# A minibinder for a Nostocales monooxygenase

A helical phenylalanine was the most distinctive residue of this site on a monooxygenase from Nostocales. The 65-residue starting minibinder gathered strand and loop side chains around its ring, and also reached a neighbouring helix and the adjoining loops.

Target sequence: MGLKLLQINFPFNGPWGNEMAQAYSELAHKLSETPGLLCKIWIENPNYGETGGIYLFEDTSSLDTFLTEHITRLKSFGIENISAKQFDVNEQLTQITGEKLNWGTFSS

Starting binder: MKKIKFEVISYFSEPKPDPDDPNILVYPGMARVEDDDGIRYYLIFIKKDKKGNIRIEMRPLTALN

Here is the predicted structure of the unmutated complex.
Amino acid sequence: MGLKLLQINFPFNGPWGNEMAQAYSELAHKLSETPGLLCKIWIENPNYGETGGIYLFEDTSSLDTFLTEHITRLKSFGIENISAKQFDVNEQLTQITGEKLNWGTFSS
Amino acid sequence: MKKIKFEVISYFSEPKPDPDDPNILVYPGMARVEDDDGIRYYLIFIKKDKKGNIRIEMRPLTALN
């Protein structure tokens, strides 16, 4: 069974850091209920003016369902220049380098 | 007297005409609202007509889900 990774990033002018966490906390709780989503790494770079996420999904179907809806919602709020890329996860290699994160618990 | 602090903290894009009324410019962004109950954040659309009248539509951040 192949884990899928979704990389999303887009231009953003804040908030950052603790204020981002405060603003997005309720959204993050709701995202944790997303079918098939195992993890989201929230990413931000104030120097580039860019934010986004690295999402790990159980399968392609869950990723595709989420991606279609999520891109539409981002655009509906005026967010532009969205980069979205999908990757297969090389689980054998990732497990070797993922021991500190207990990577094996994501594979079923 | 209780007060509400409202601050636009971010704009997501340049303003664009409202699809339903091209005489209205729409500014999409985020606001920080502080009152006696604490700090909350909202997605906003600031709609400004040519006379300078402003309306603000607000949504919870979970609308991005």
């Amino acid at each position: 069974m192949g884990l899928k990774l979704l990389q999303i990033n887009f231009p953003f002018n804040g908030p950052w850091g603790n204020e981002m966490a405060q603003a997005y906390s309720e959204l993050a709780h709701k995202l944790s209920e997303t079918p098939g989503l195992l993890c989201k790494i929230w990413i931000e770079n104030p120097n580039y003016g860019e934010t986004g996420g690295i999402y790990l999904f159980e399968d392609t179907s869950s990723l595709d369902t989420f991606l279609t809806e999520h891109i539409t919602r981002l655009k509906s709020f005026g967010i532009e220049n969205i980069s979205a890329k999908q990757f297969d996860v090389n689980e054998q290699l990732t497990q070797i380098t993922g021991e500190k994160l207990n990577w094996g618990t994501f594979s079923s | 007297m209780k007060k509400i602090k409202f601050e636009v903290i971010s704009y997501f894009s340049e303003p664009k005409p409202d699809p339903d009324d091209p005489n209205i410019l729409v500014y999409p962004g985020m606001a920080r609202v502080e009152d006696d109950d604490g700090i909350r954040y909202y997605l906003i659309f600031i709609k400004k007509d040519k006379k300078g009248n402003i309306r603000i539509e607000m949504r919870p951040l979970t609308a991005l889900n």

All structures and outcomes here were computed, with each design judged at its predicted interface, and none was measured. Each mutant was made from, and compared with, the best design so far, called the incumbent.

## R32I/L61K

R32I/L61K was a large predicted loss for binding. Binder R32 had formed a salt bridge with target E19, and binder L61 had rested against target Y24. The mutant could not be placed reliably, so its contacts were unknown. Removing a charge pair and putting a charge on a hydrophobic patch could each have hurt.

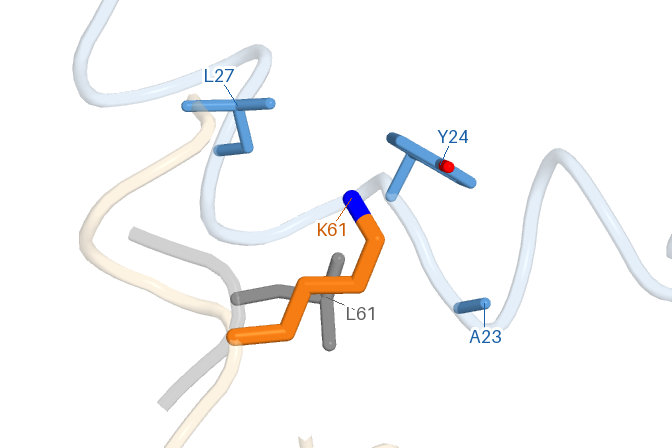
L61K near target A23, Y24 and L27, with the mutant laid onto the earlier pose (old side chain gray, new one orange, target residues blue). Each close-up shows one of several predicted models, with close polar atoms joined by dashes; the description keeps to bonds found in a majority of the models.

## I9M

Predicted affinity after I9M was reduced. On the binder's first strand, I9 had packed against target P15, whereas methionine only grazed P15 and E19. Binder S10 gained packing on target N13, but the longer, more flexible side chain seemed a poorer fit for the proline ring.

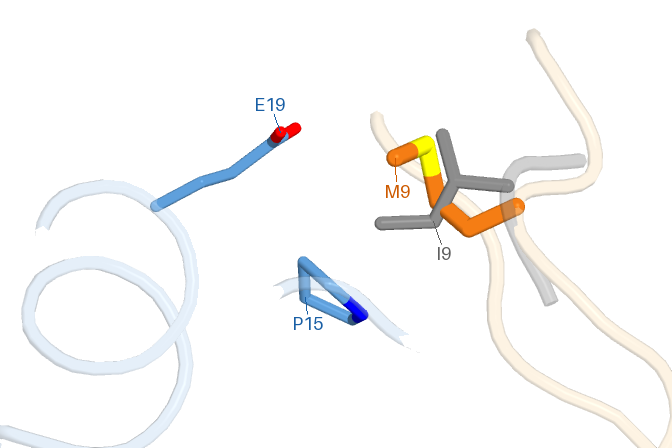
I9M beside target P15 and E19.

## P28A/A63Y

For P28A/A63Y, modelled binding was lower. Binder P28 had sat against target G78, and binder A63 against the central phenylalanine, F77. The new alanine merely brushed F77, the tyrosine only skimmed R73 and F77, and binder L64 lost its backbone hydrogen bond to target H70. The bulky ring may have displaced the binder's tail, though the proline's removal could also have mattered.

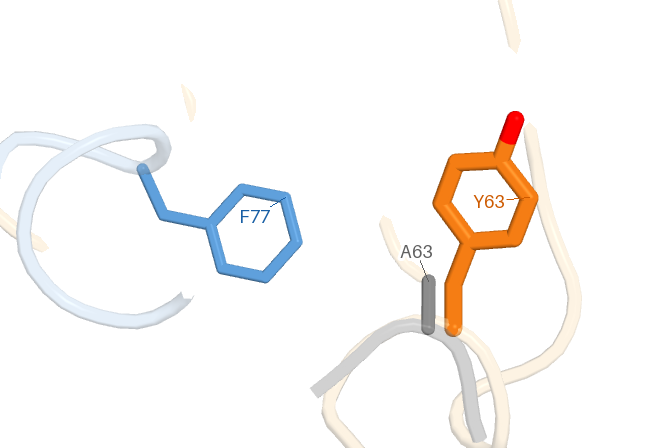
A63Y beside target F77.

## R59W

My read on R59W was a probable gain in computed affinity. Both arginine and tryptophan, on the binder's fourth strand, packed against target F77. The partner stayed the same, so the benefit presumably came from meeting its ring with a broad, uncharged aromatic face. This mutant became the incumbent.

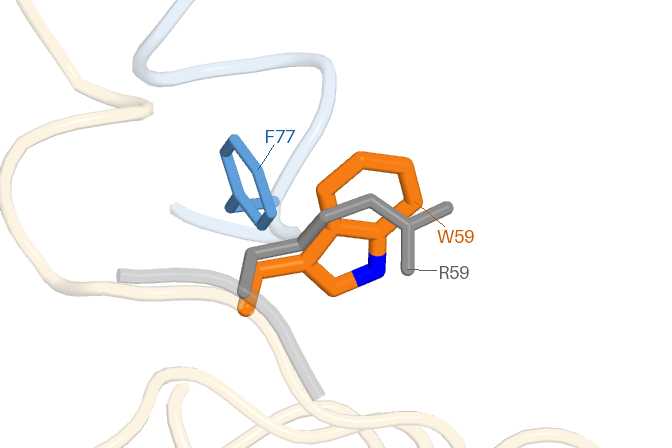
R59W beside target F77.

## I9V/M30F

Carrying I9V/M30F, the binder was predicted to attach far less firmly. Binder I9 had contacted target P15, while binder M30 had spanned P15 and Y24. No trustworthy pose emerged for the mutant. A rigid ring may not have fitted where methionine could bend, but neither change was tested alone.

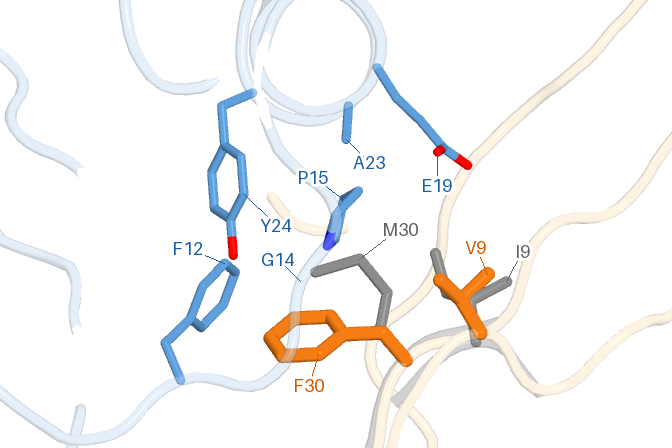
M30F and I9V with target F12, G14, P15, E19, A23 and Y24.

## F45M/L61F

F45M/L61F came out as a predicted loss for binding. At binder position 45, methionine kept phenylalanine's contact with target F77. Binder F61 retained target Y24 and added A23, but binder M30 left Y24 for target F12. The larger ring may have crowded M30, although the smaller side chain at 45 could have shared the blame.

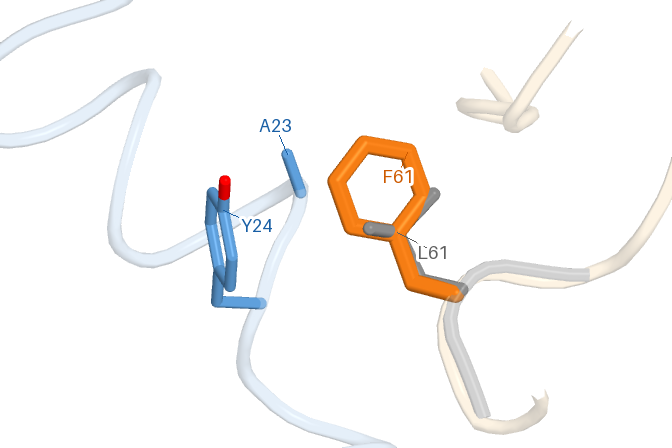
L61F beside target A23 and Y24.

## Y11F/M30L

After Y11F/M30L, modelled affinity fell. Binder position 11 kept its hydrogen bond to target N13, which used the backbone and needed no hydroxyl. Leucine at 30 held target P15 but lost Y24, and binder N65 came off target L27. Leucine's shorter reach was a plausible cause, though it was not isolated.

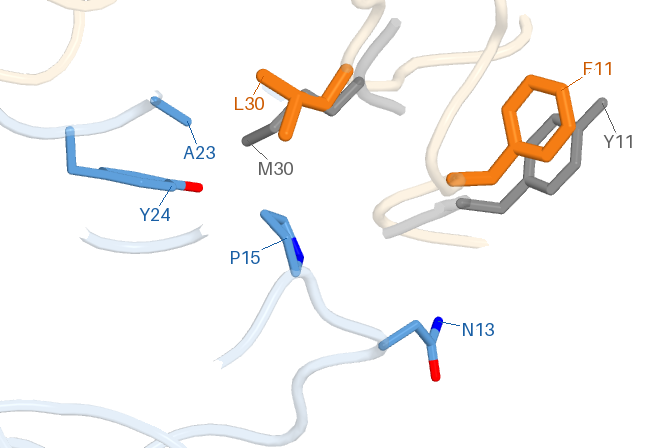
M30L and Y11F with target N13, P15, A23 and Y24.

## I9V/F45K

With I9V/F45K, predicted binding was higher. Binder V9 only lightly touched target P15, where isoleucine had packed, along with N13, G14 and E19. Lysine at 45 still lay against target F77 and added a hydrogen bond to the backbone of S76. Its hydrocarbon stem and amine tip seemed suited to this helix end, but the credit belonged to the pair.

Both changes entered the incumbent. Valine's acceptability here also pointed to M30F as the likelier problem in I9V/M30F.

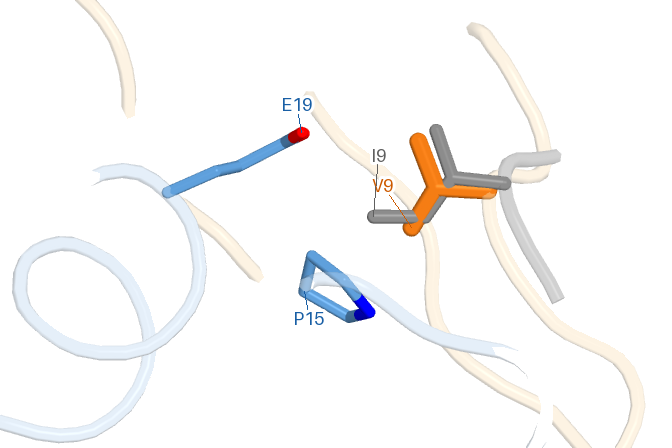
I9V beside target P15 and E19.

## Y11R/F12Q

I read Y11R/F12Q as a large drop in predicted affinity. Binder R11 lost the backbone hydrogen bond to target N13 and hardly touched it. Glutamine at 12 still met target I79, but offered a polar group in place of a hydrophobic ring. Binder S10 also lost its bond to target G14, and binder M30 left target P15 and Y24, suggesting that this whole edge had shifted.

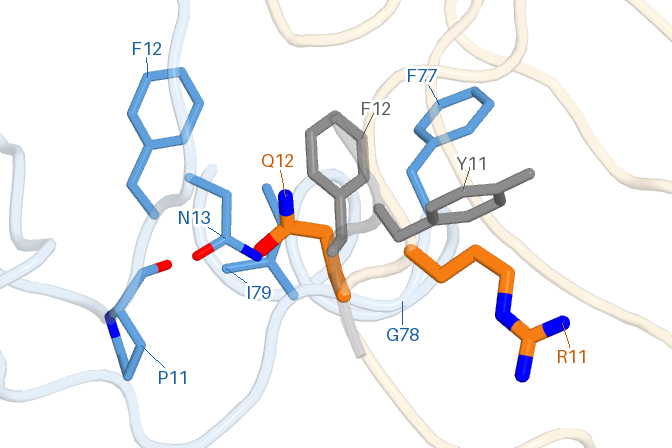
F12Q and Y11R with target residues including F12, N13, F77 and I79.

## K45Y/L64M

Bearing K45Y/L64M, the binder was expected to hold less firmly. Tyrosine preserved lysine's contacts with target S76 and F77. In the binder's tail, M64 kept target H70, L74 and F77 but lost L27, and binder N65 lost its backbone bond to target R73. Branched leucine may have filled the space between the helices better, though either change could have been responsible.

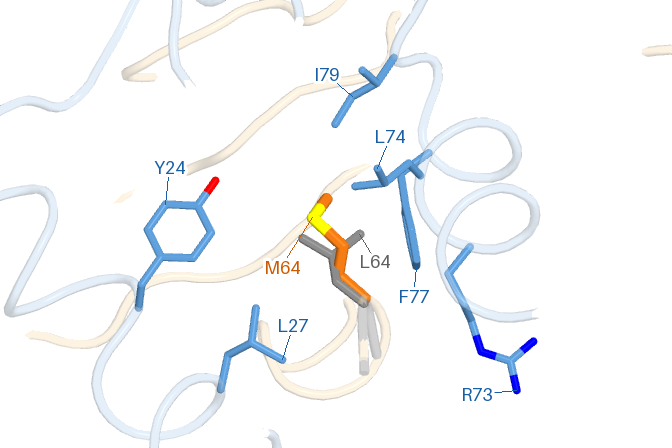
L64M among target Y24, L27, R73, L74, F77 and I79.

## F12A

F12A was a large loss for modelled binding. The binder's phenylalanine had packed on target I79, and alanine made no lasting contact. Binder S10 lost its bond to target G14, while binder S13 and K16 both let go of target E80. New packing elsewhere did not compensate, suggesting that the ring had braced the surrounding polar contacts.

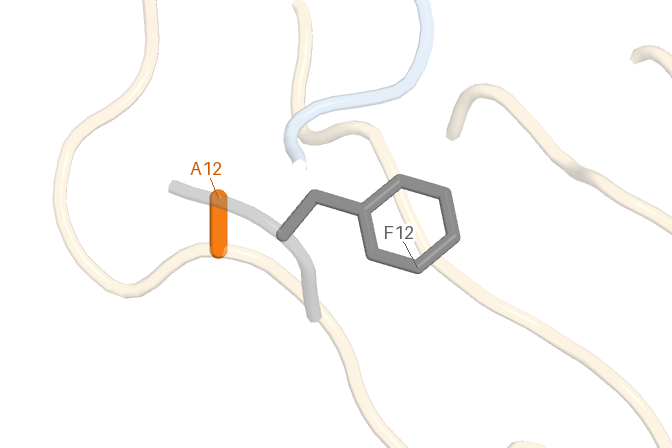
F12A, with the old binder laid onto the new pose.

## R40K/Y41R

Computed affinity after R40K/Y41R was sharply reduced. Binder R40 had paired with target E26 in the incumbent, but lysine did not sustain that salt bridge. Binder Y41 had hydrogen-bonded to target E19 and covered E19, Q22 and A23, whereas arginine kept only a salt bridge to E19. Binder S10 again lost target G14. One new charge pair apparently could not replace the combined packing and bonding.

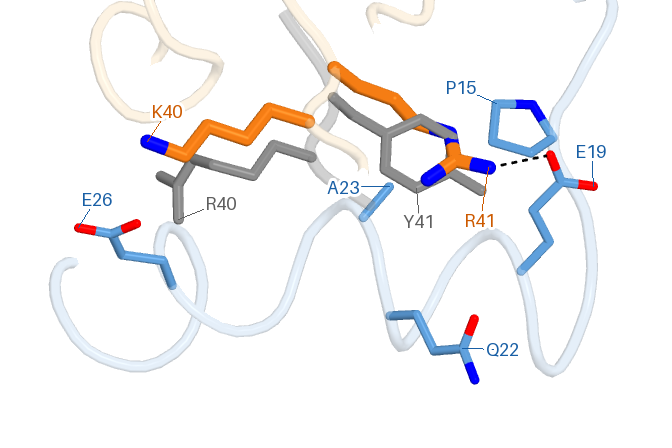
Y41R and R40K with target P15, E19, Q22, A23 and E26.

## P28K/L61K

For P28K/L61K, predicted binding was much lower. Binder K28 kept target G78, reached F77 and bonded to the S76 backbone, while binder K45 lost that same bond. Binder K61 added a hydrogen bond to its packing on target Y24. These added contacts did not explain the loss, although partly burying two charges might have been costly.

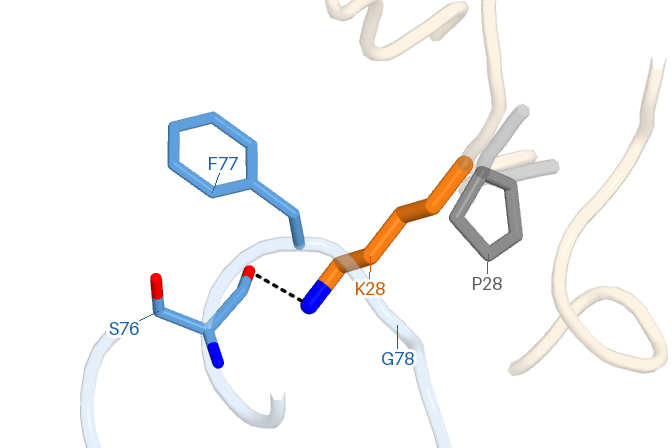
P28K beside target S76, F77 and G78.

## K47Y/L61M

My reading of K47Y/L61M was a probable rise in modelled affinity. Binder position 47 had no persistent target contact before or after. Methionine at 61 packed on target Y24 as leucine had, and binder N65 lost its bond to target R73. The contacts did not account for the gain, though a flexible, uncharged side chain may have fitted Y24 better. Both changes were carried forward.

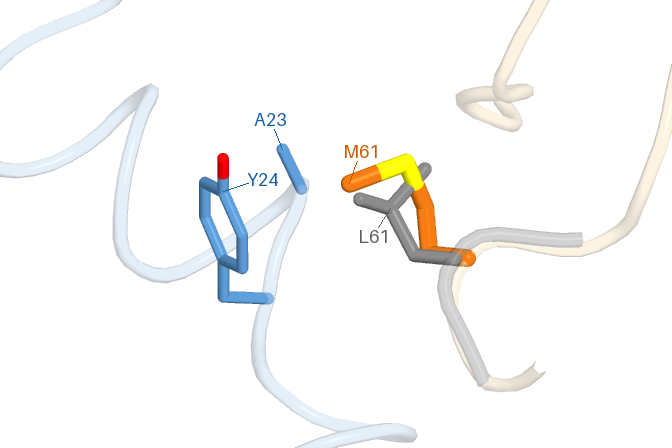
L61M beside target A23 and Y24.

## S10L/Y11F

Carrying S10L/Y11F, the binder was modelled as attaching much less firmly. Binder S10 had hydrogen-bonded to target N13 and the G14 backbone, and binder Y11 to N13. The mutant had no dependable pose. Since Y11F had earlier preserved its backbone bond, suspicion fell on leucine, which added bulk and lacked serine's hydroxyl.

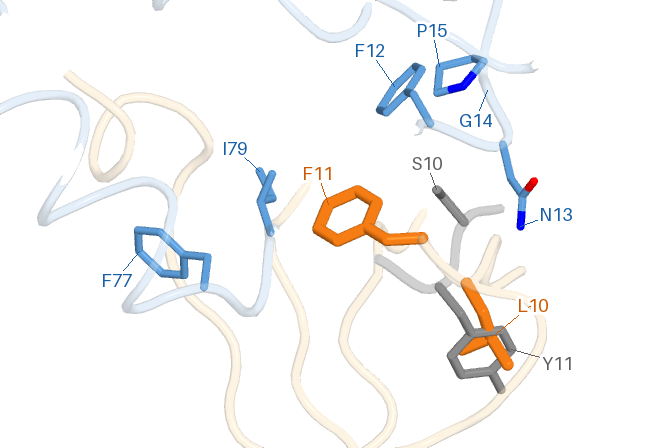
Y11F and S10L with target F12, N13, G14, P15, F77 and I79.

## K50E

K50E was predicted to be about binding-neutral. Neither residue in this binder loop stayed in contact with the target, which probably explained why reversing the charge mattered little. Binder N65 regained its bond to target R73, but the incumbent stood.

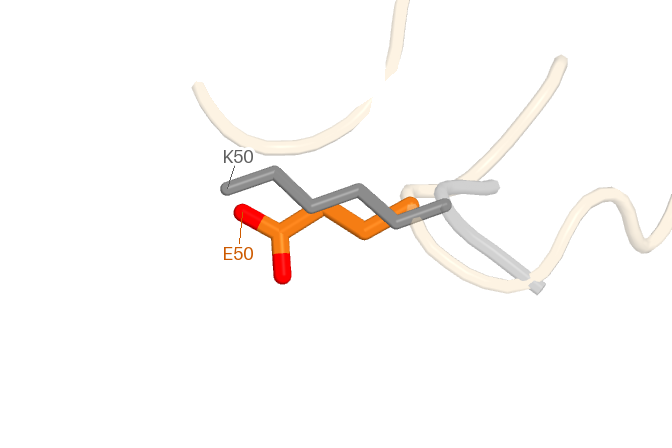
K50E on the binder.

## E34T/I54L

Expected affinity after E34T/I54L was essentially unchanged. These positions, on the binder's second and fourth strands, had no consistent target contact in either form. The changes were not kept.

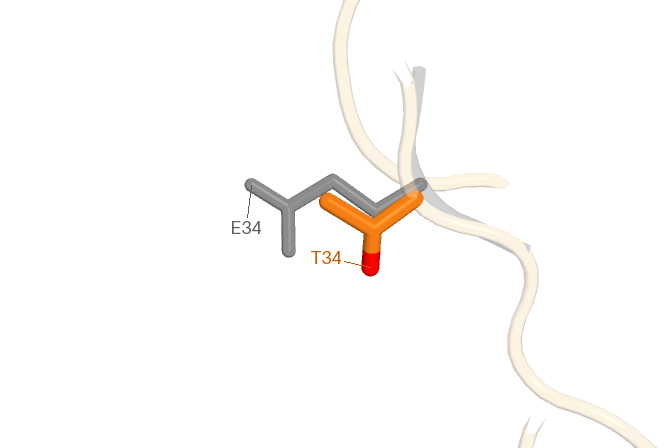
E34T on the binder.

## The best design

The best design carried I9V, F45K, K47Y, R59W and L61M. Its predicted binding was far better than the starting binder's, and its interface was modelled with confidence.

Final binder: MKKIKFEVVSYFSEPKPDPDDPNILVYPGMARVEDDDGIRYYLIKIYKDKKGNIRIEMWPMTALN

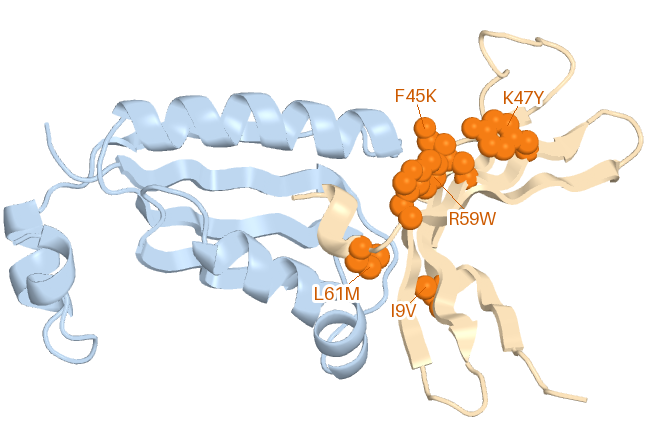
The final complex, with the target pale blue, the binder pale orange and side chains that differ from the start shown as orange spheres.

## What the target wants

The predictions favored surrounding target F77 with nonpolar surface from binder L43, W59, A63 and L64, with tryptophan at 59 the only improvement traced to a single change. Nearby, the best design had K45 bonding to the target's S76 backbone and P28 resting on its G78.

Along the target's loops, the models favored a small hydroxyl at binder 10 for N13 and G14, an intact backbone bond from 11, and a large hydrophobe at 12 for I79, supporting binder S13 and K16 against E80. They also preferred a branched aliphatic at 9 by target P15, flexible methionines at 30 and 61 by target Y24, and tyrosine at 41 across target E19, Q22 and A23.

The predictions argued against shrinking binder F12. Less certainly, because the changes came in pairs, they disfavored bulk at 10, 30 or 63, positive charge at 11, 28, 41 or 61, and giving up the arginines at 32 or 40.